User: The target is the ribonuclease P protein component from Proteinivorax.

Target sequence: MANFLPLKKDSEFRHIYKVGFSKATKHLVVYCIKNDDNNRLPRIGFVASKKIGNAVVRNRYRRLMKEALKTVNEFSGYDLIVLARPRIVKADFKTICKDVNFLLKRQNIFR

Starting nanobody, numbered sequentially along the chain: QVQLQESGGGLVQPGGSLRLSCAASGTDFDIDKMGWYRQAPGKERELVASITYLGITNYAESVEGRFTISRDNVKNTLYLQMNSLKPEDTAMYYCRDIFDDSWGQGTQVTVSS

Advisor: All structures and binding effects described here are computed predictions, not measurements.

User: Could Asp30→Ser in the binder's CDR1 cost it some grip on the target?

Advisor: No, the predicted grip stays about the same. The starting design has no reliable pose, and in this candidate the small, neutral serine only grazes the target's Lys51. The starting design remains the best so far.

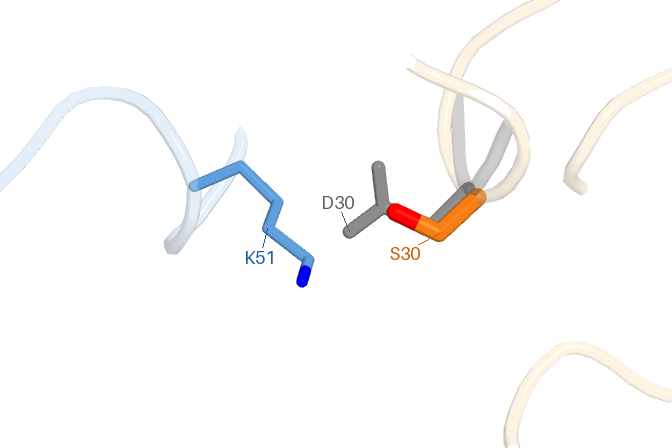
Asp30→Ser near the target's Lys51, with the old side chain gray, the new one orange and target residues blue. Throughout, dashed lines are the polar contacts of just the one model drawn; only those that persist from model to model count as bonds in the text.

User: Suppose Ile56→Gln in CDR2 and Phe99→Trp in CDR3 are introduced. What happens to binding?

Advisor: It is predicted to weaken. One hydrophobic side chain turns polar and another grows, but neither design docks convincingly, so contacts cannot explain the loss. The pair is dropped.

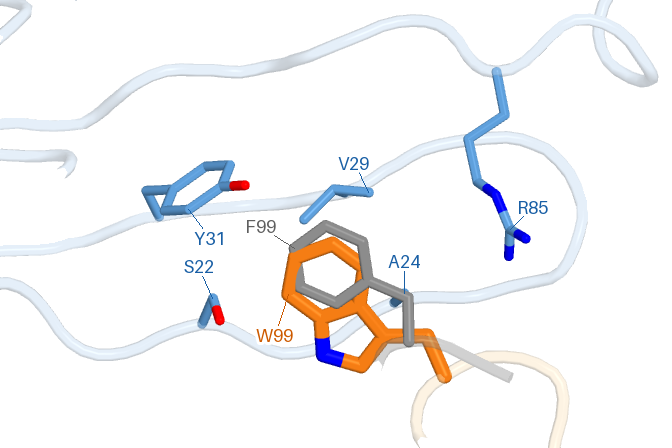
Phe99→Trp with the target's Ser22, Ala24, Val29, Tyr31 and Arg85.

User: Is the CDR1 candidate Asp32→Gln better, worse or the same as the best design so far?

Advisor: Worse, by prediction, so Asp32 stays. Losing a negative charge may be unhelpful against a target rich in lysine and arginine, though there is no dependable pose to show this.

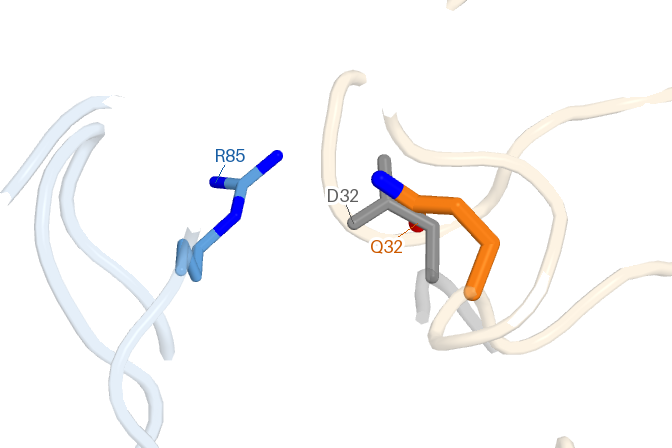
Asp32→Gln with the target's Arg85.

User: How do Asp28→Glu and Ile31→Asp, both in CDR1, affect the thermodynamic favourability of binding?

Advisor: The computed favourability goes down, and neither is kept. One acid lengthens and another replaces a hydrophobic residue. The pose remains uncertain, but extra negative charge is evidently not enough here.

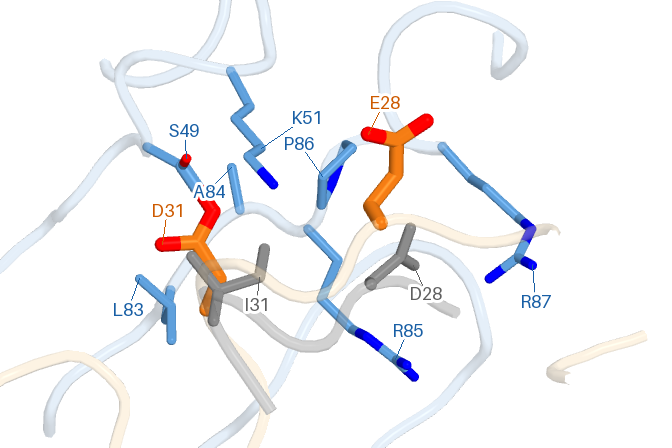
Ile31→Asp and Asp28→Glu with target residues including Lys51, Leu83, Arg85 and Pro86.

User: Do Asp28→Ala, Ile31→Leu and Lys33→Tyr together hurt binding?

Advisor: Yes, they are predicted to hurt it. CDR1 loses two charges and gains a ring, with no trustworthy pose to say which change matters. All three are discarded.

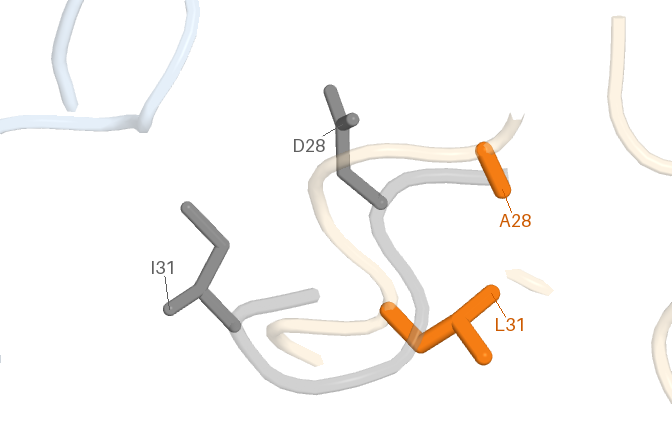
Ile31→Leu and Asp28→Ala, with the old binder overlaid on the new pose and no target residue close enough to draw.

User: If we swap in Phe99→Tyr, does the binder hold on any differently?

Advisor: Yes, its modelled hold weakens, so Phe99 stays. Tyrosine adds only a hydroxyl, which can be costly to bury without a partner, but the docking is too uncertain to confirm that explanation.

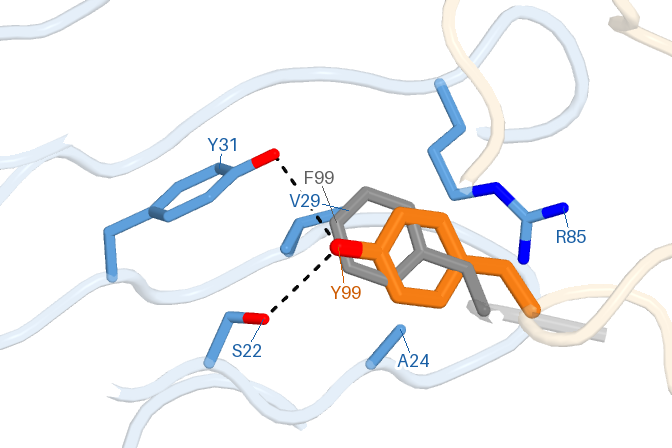
Phe99→Tyr with the target's Ser22, Ala24, Val29, Tyr31 and Arg85.

User: Could Asp32→Glu, Thr57→Ser and Phe99→Glu cost the binder some grip?

Advisor: Yes, the predicted grip loosens, and the set is dropped. It lengthens a CDR1 acid, removes a CDR2 methyl group and replaces a CDR3 ring with a charge. No clear pose separates their effects.

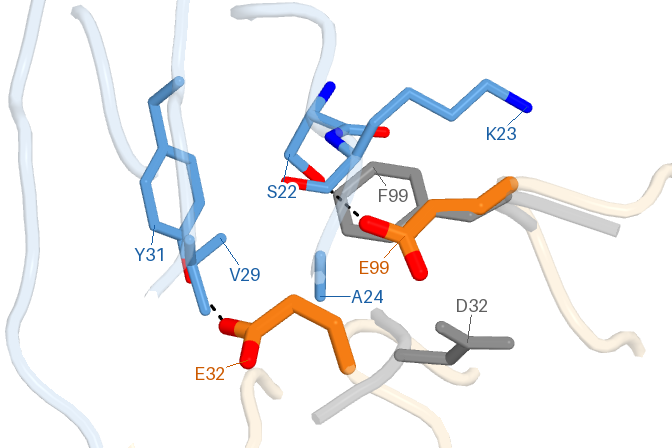
Phe99→Glu and Asp32→Glu with target residues including Ser22, Val29 and Tyr31, the old binder overlaid on the new pose.

User: Suppose Phe99→Arg is introduced. What happens then?

Advisor: Binding is expected to weaken, again without a settled pose. Since tyrosine also fares worse here, the position may prefer a purely nonpolar side chain. Phe99 is retained.

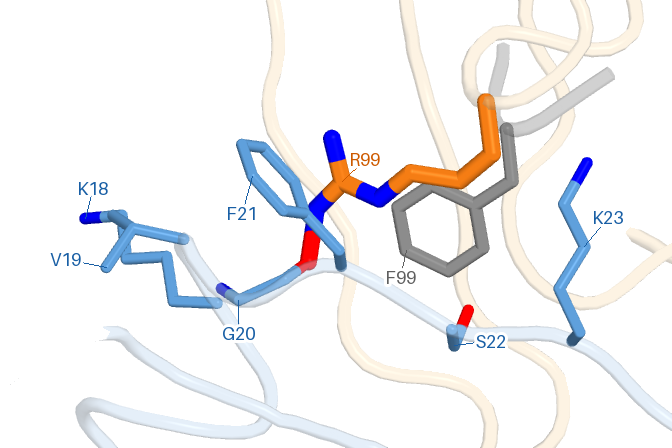
Phe99→Arg with the target's Lys18 through Lys23, the old binder overlaid on the new pose.

User: Is Lys33→Pro better, worse or the same as the best design so far?

Advisor: Worse in the predictions. Proline removes a charge and a backbone hydrogen-bond donor and could distort the end of CDR1, though no reliable contacts support this. The starting design still leads.

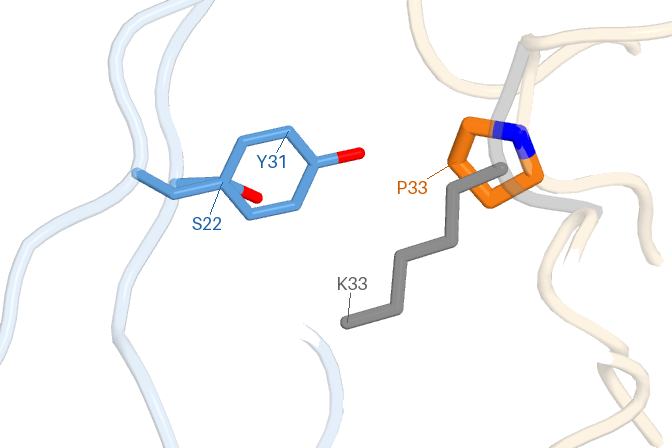
Lys33→Pro with the target's Ser22 and Tyr31.

User: How is the favourability of binding affected by Asp28→Tyr in CDR1 with Asn58→Arg in CDR2?

Advisor: It is predicted to go up, and a well-defined pose appears. The binder's Tyr28 rests against the target's Pro86 and Arg87, while its Arg58 only brushes the target's Lys18, Val19 and Gly20.

An aromatic face suits both a proline ring and an arginine side chain, so Tyr28 plausibly helps, but neither substitution is tested alone. Both are carried forward in the new best design so far.

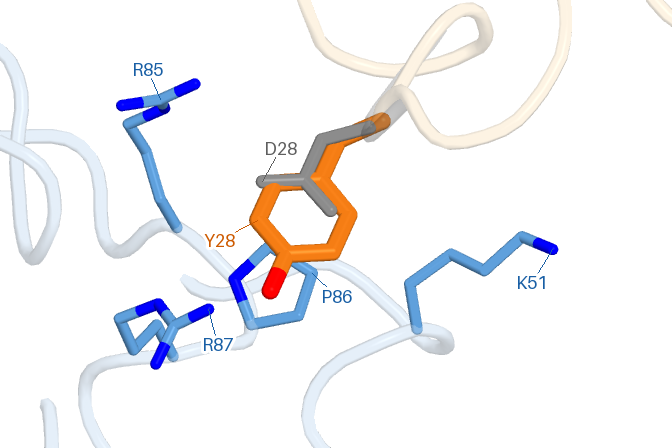
Asp28→Tyr with the target's Lys51, Arg85, Pro86 and Arg87.

User: Do Tyr28→Leu, Asp32→Gln and, in CDR3, Asp100→Trp hurt binding?

Advisor: Yes, the predicted loss is large, and the pose becomes unreliable. The candidate gives up the ring lying against the target's Pro86 and Arg87, as well as the salt bridge from the binder's Asp32 to the target's Arg85. It also puts a bulky tryptophan where Asp100 lightly touched that arginine. Any of these could contribute, and none is kept.

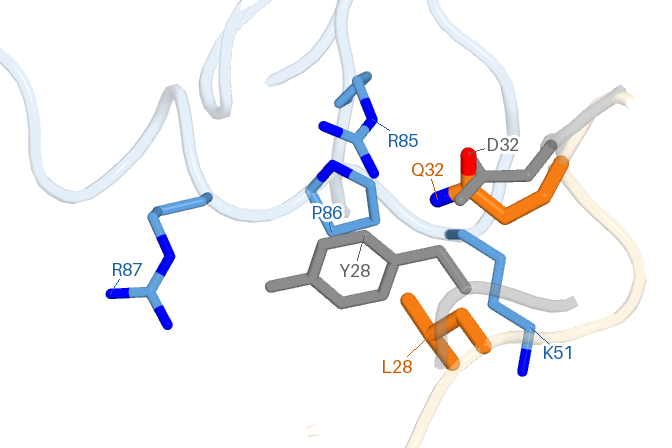
Tyr28→Leu and Asp32→Gln with the target's Lys51, Arg85, Pro86 and Arg87, the variant overlaid on the earlier design's pose.

User: If we swap in Ile56→Gln alone, does the binder hold on any differently?

Advisor: Yes, it loses much of its predicted hold and no longer docks reliably. The binder's Ile56 nestles against Arg14, Tyr17 and Lys18 on a target helix. The tyrosine ring and the carbon stems of those charged residues offer a greasy surface, which probably suits isoleucine better than a polar amide. Ile56 stays.

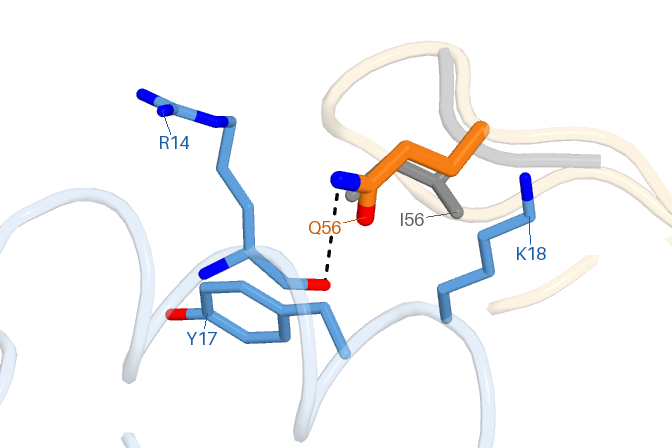
Ile56→Gln with the target's Arg14, Tyr17 and Lys18.

User: Could Tyr28→His with Lys33→Gln cost the binder some grip?

Advisor: No, the computed grip is about as before. The smaller His28 ring still lies against the target's Pro86 but loses Arg87. Where the binder's Lys33 hydrogen-bonds to the target's Ser22, Gln33 bonds to the target's Tyr31 instead.

Elsewhere, the binder's Phe99 loses its packing against the target's Ser22, while its Arg58 gains packing against the target's Val19 and hydrogen bonds to the backbone of the target's Tyr17 and Lys18. These shifts may cancel out. The best design so far keeps Tyr28 and Lys33.

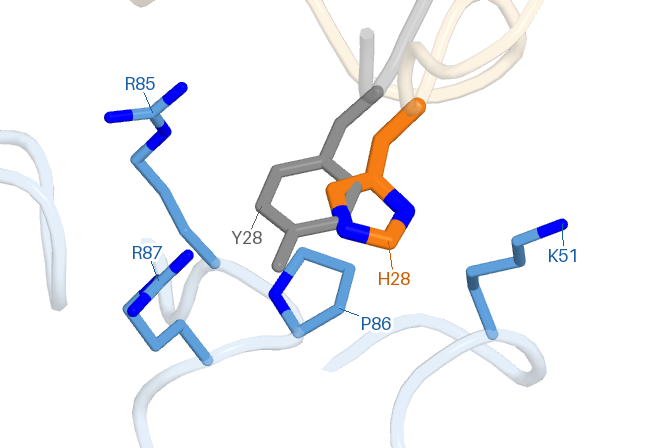
Tyr28→His with the target's Lys51, Arg85, Pro86 and Arg87.

User: Suppose Gly55→Asp is introduced into CDR2. What happens to binding?

Advisor: It is predicted to improve greatly, although neither residue makes a steady contact with the target. Other contacts shift: the binder's Ile31 now presses against the target's Lys51, and its Thr52 sits against the target's Tyr17 and hydrogen-bonds to the target's Tyr31. The binder's Tyr53 loses a hydrogen bond to the target's Tyr17.

Aspartate may restrain a loop that glycine leaves flexible, or attract the basic target from a distance, but the contacts do not settle this. Asp55 joins the best design so far.

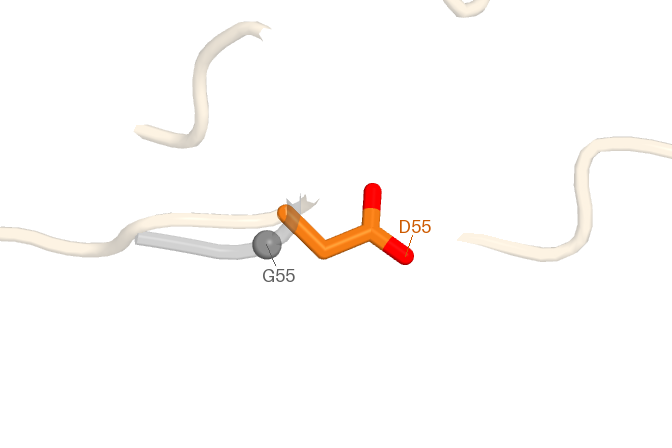
Gly55→Asp, with no target residue close enough to draw.

User: Is a candidate with Asp30→Glu, Thr52→Ala and Asp100→Asn better, worse or the same as that design?

Advisor: Better, according to the predictions, despite several lost contacts. The binder's Asp30 has packing and a salt bridge with the target's Lys51, which Glu30 merely grazes. Ala52 gives up threonine's packing and hydrogen bond, only skimming the target's Tyr17 and Tyr31. The backbone of the binder's Thr57 also loses a hydrogen bond to the target's Lys18.

In return, the binder's Asn100 hydrogen-bonds to the target's Arg85, which Asp100 hardly reached, and its Lys33 gains packing against the target's Tyr31. These gains may outweigh the losses, though no single substitution can be credited. All three are carried forward.

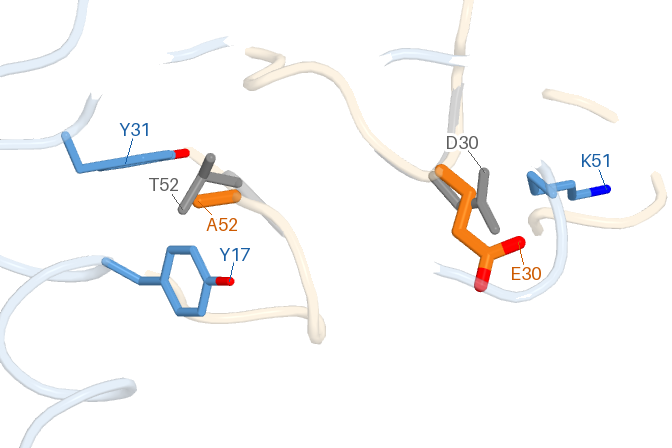
Thr52→Ala and Asp30→Glu with the target's Tyr17, Tyr31 and Lys51.

User: How do Tyr53→Ile and Phe99→Trp affect the favourability of binding?

Advisor: The computed favourability falls sharply, and the pose becomes doubtful. The binder's Tyr53 packs against the target's Tyr17, Val47, Ser49 and Leu83, and its Phe99 against the target's Ser22, Ala24, Val29 and Tyr31. Isoleucine may be too short to span the first patch, or tryptophan too large for the second. Both original rings stay.

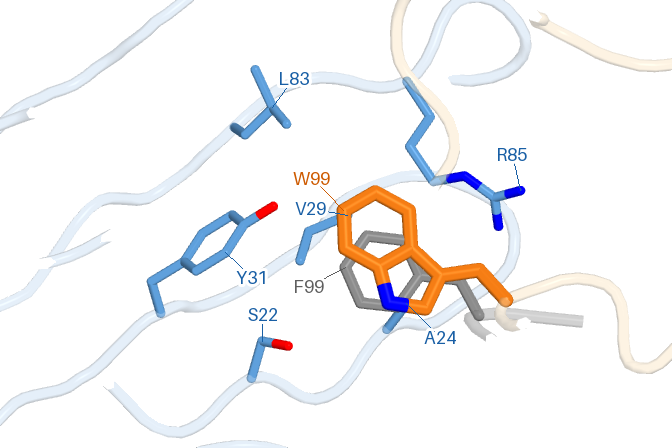
Phe99→Trp with the target's Ser22, Ala24, Val29, Tyr31, Leu83 and Arg85.

User: Do Glu30→Ala, Tyr53→Arg and Phe99→Leu hurt binding?

Advisor: Yes, severely in the predictions, leaving no dependable pose. The binder's Glu30 has only a glancing contact with the target's Lys51, so the lost rings are the likelier cause. Arginine brings charge to the largely nonpolar patch under Tyr53, and leucine lacks Phe99's broad, flat face. The candidate is set aside.

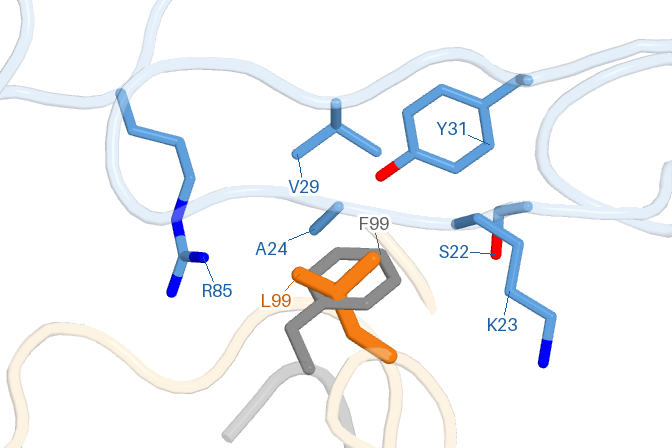
Phe99→Leu with target residues including Ser22, Ala24, Val29 and Tyr31.

User: If we swap in Phe99→Trp and Asn100→Thr, does the binder hold on any differently?

Advisor: Yes, its modelled hold is much weaker and its placement uncertain. Tryptophan may crowd the patch that Phe99 covers, and the shorter threonine may miss Asn100's hydrogen bond to the target's Arg85. Every candidate with Trp99 so far fares worse, but always alongside another substitution. Neither is kept.

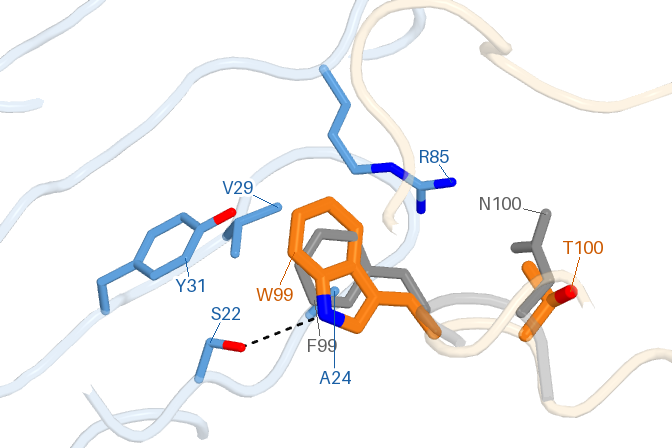
Phe99→Trp and Asn100→Thr with the target's Ser22, Ala24, Val29, Tyr31 and Arg85.

User: Could Asp32→Gln alone cost the best design so far some grip?

Advisor: Yes, the predicted grip loosens greatly. The binder's Gln32 still hydrogen-bonds to the target's Arg85, but the salt bridge is gone. The binder's Tyr28, Ile31 and Lys33 lose packing against the target's Arg85, Lys51 and Tyr31 respectively, while its Glu30 and Ile31 gain packing against the target's Lys51 and Arg85 respectively.

This substitution also fares worse in the starting design, which suggests that a neutral hydrogen bond cannot replace the charge pair. Asp32 stays.

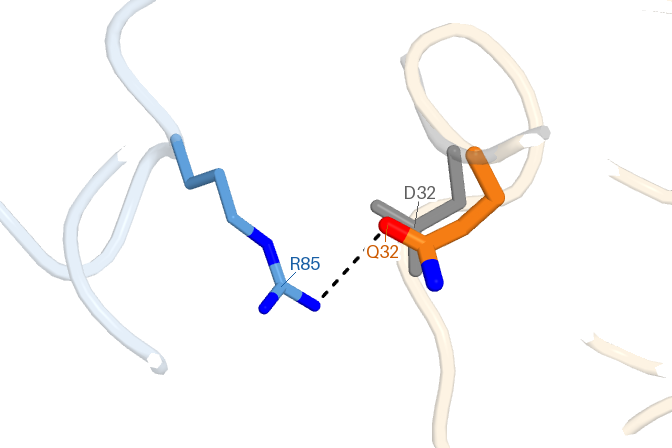
Asp32→Gln with the target's Arg85.

User: Which design is best overall, and what does this target want from a binder?

Advisor: The best carries Asp28→Tyr, Asp30→Glu, Thr52→Ala, Gly55→Asp, Asn58→Arg and Asp100→Asn. It has a confident modelled interface and is predicted to bind far better than the start.

Final sequence: QVQLQESGGGLVQPGGSLRLSCAASGTYFEIDKMGWYRQAPGKERELVASIAYLDITRYAESVEGRFTISRDNVKNTLYLQMNSLKPEDTAMYYCRDIFNDSWGQGTQVTVSS

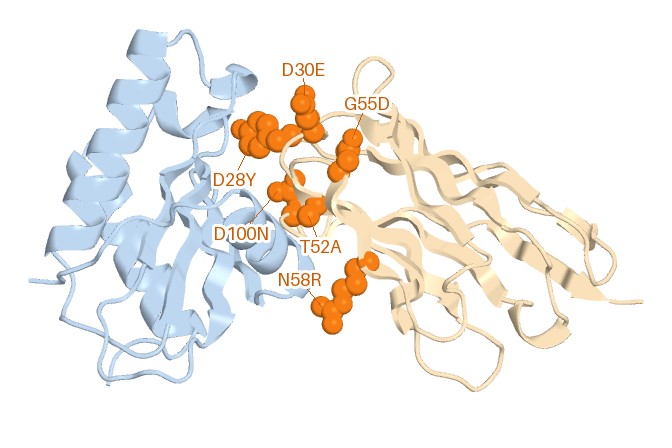
The final complex, with the target pale blue, the binder pale orange and side chains that differ from the start as orange spheres.

The predictions favor aromatic rings at three binder positions: Tyr53 over the target's Tyr17, Val47, Ser49 and Leu83; Phe99 over its Ser22, Ala24, Val29 and Tyr31; and Tyr28 against its Arg85, Pro86 and Arg87. Aliphatic side chains complete the packing, with the binder's Ile31 against the target's Lys51, Leu83 and Pro86, and its Leu54 and Ile56 around the target's Tyr17.

They also favor an acid at binder position 32 to pair with the target's Arg85, supported by a hydrogen bond from Asn100, and aspartate over glycine at binder position 55. The binder's Lys33 hydrogen-bonds to the target's Ser22, though glutamine there is tolerated together with histidine at 28.

The clearest things to avoid are neutralizing the binder's Asp32 and making its Ile56 polar. Every candidate that replaces Phe99 or Tyr53 is also predicted to bind worse, although Tyr53 is never changed alone.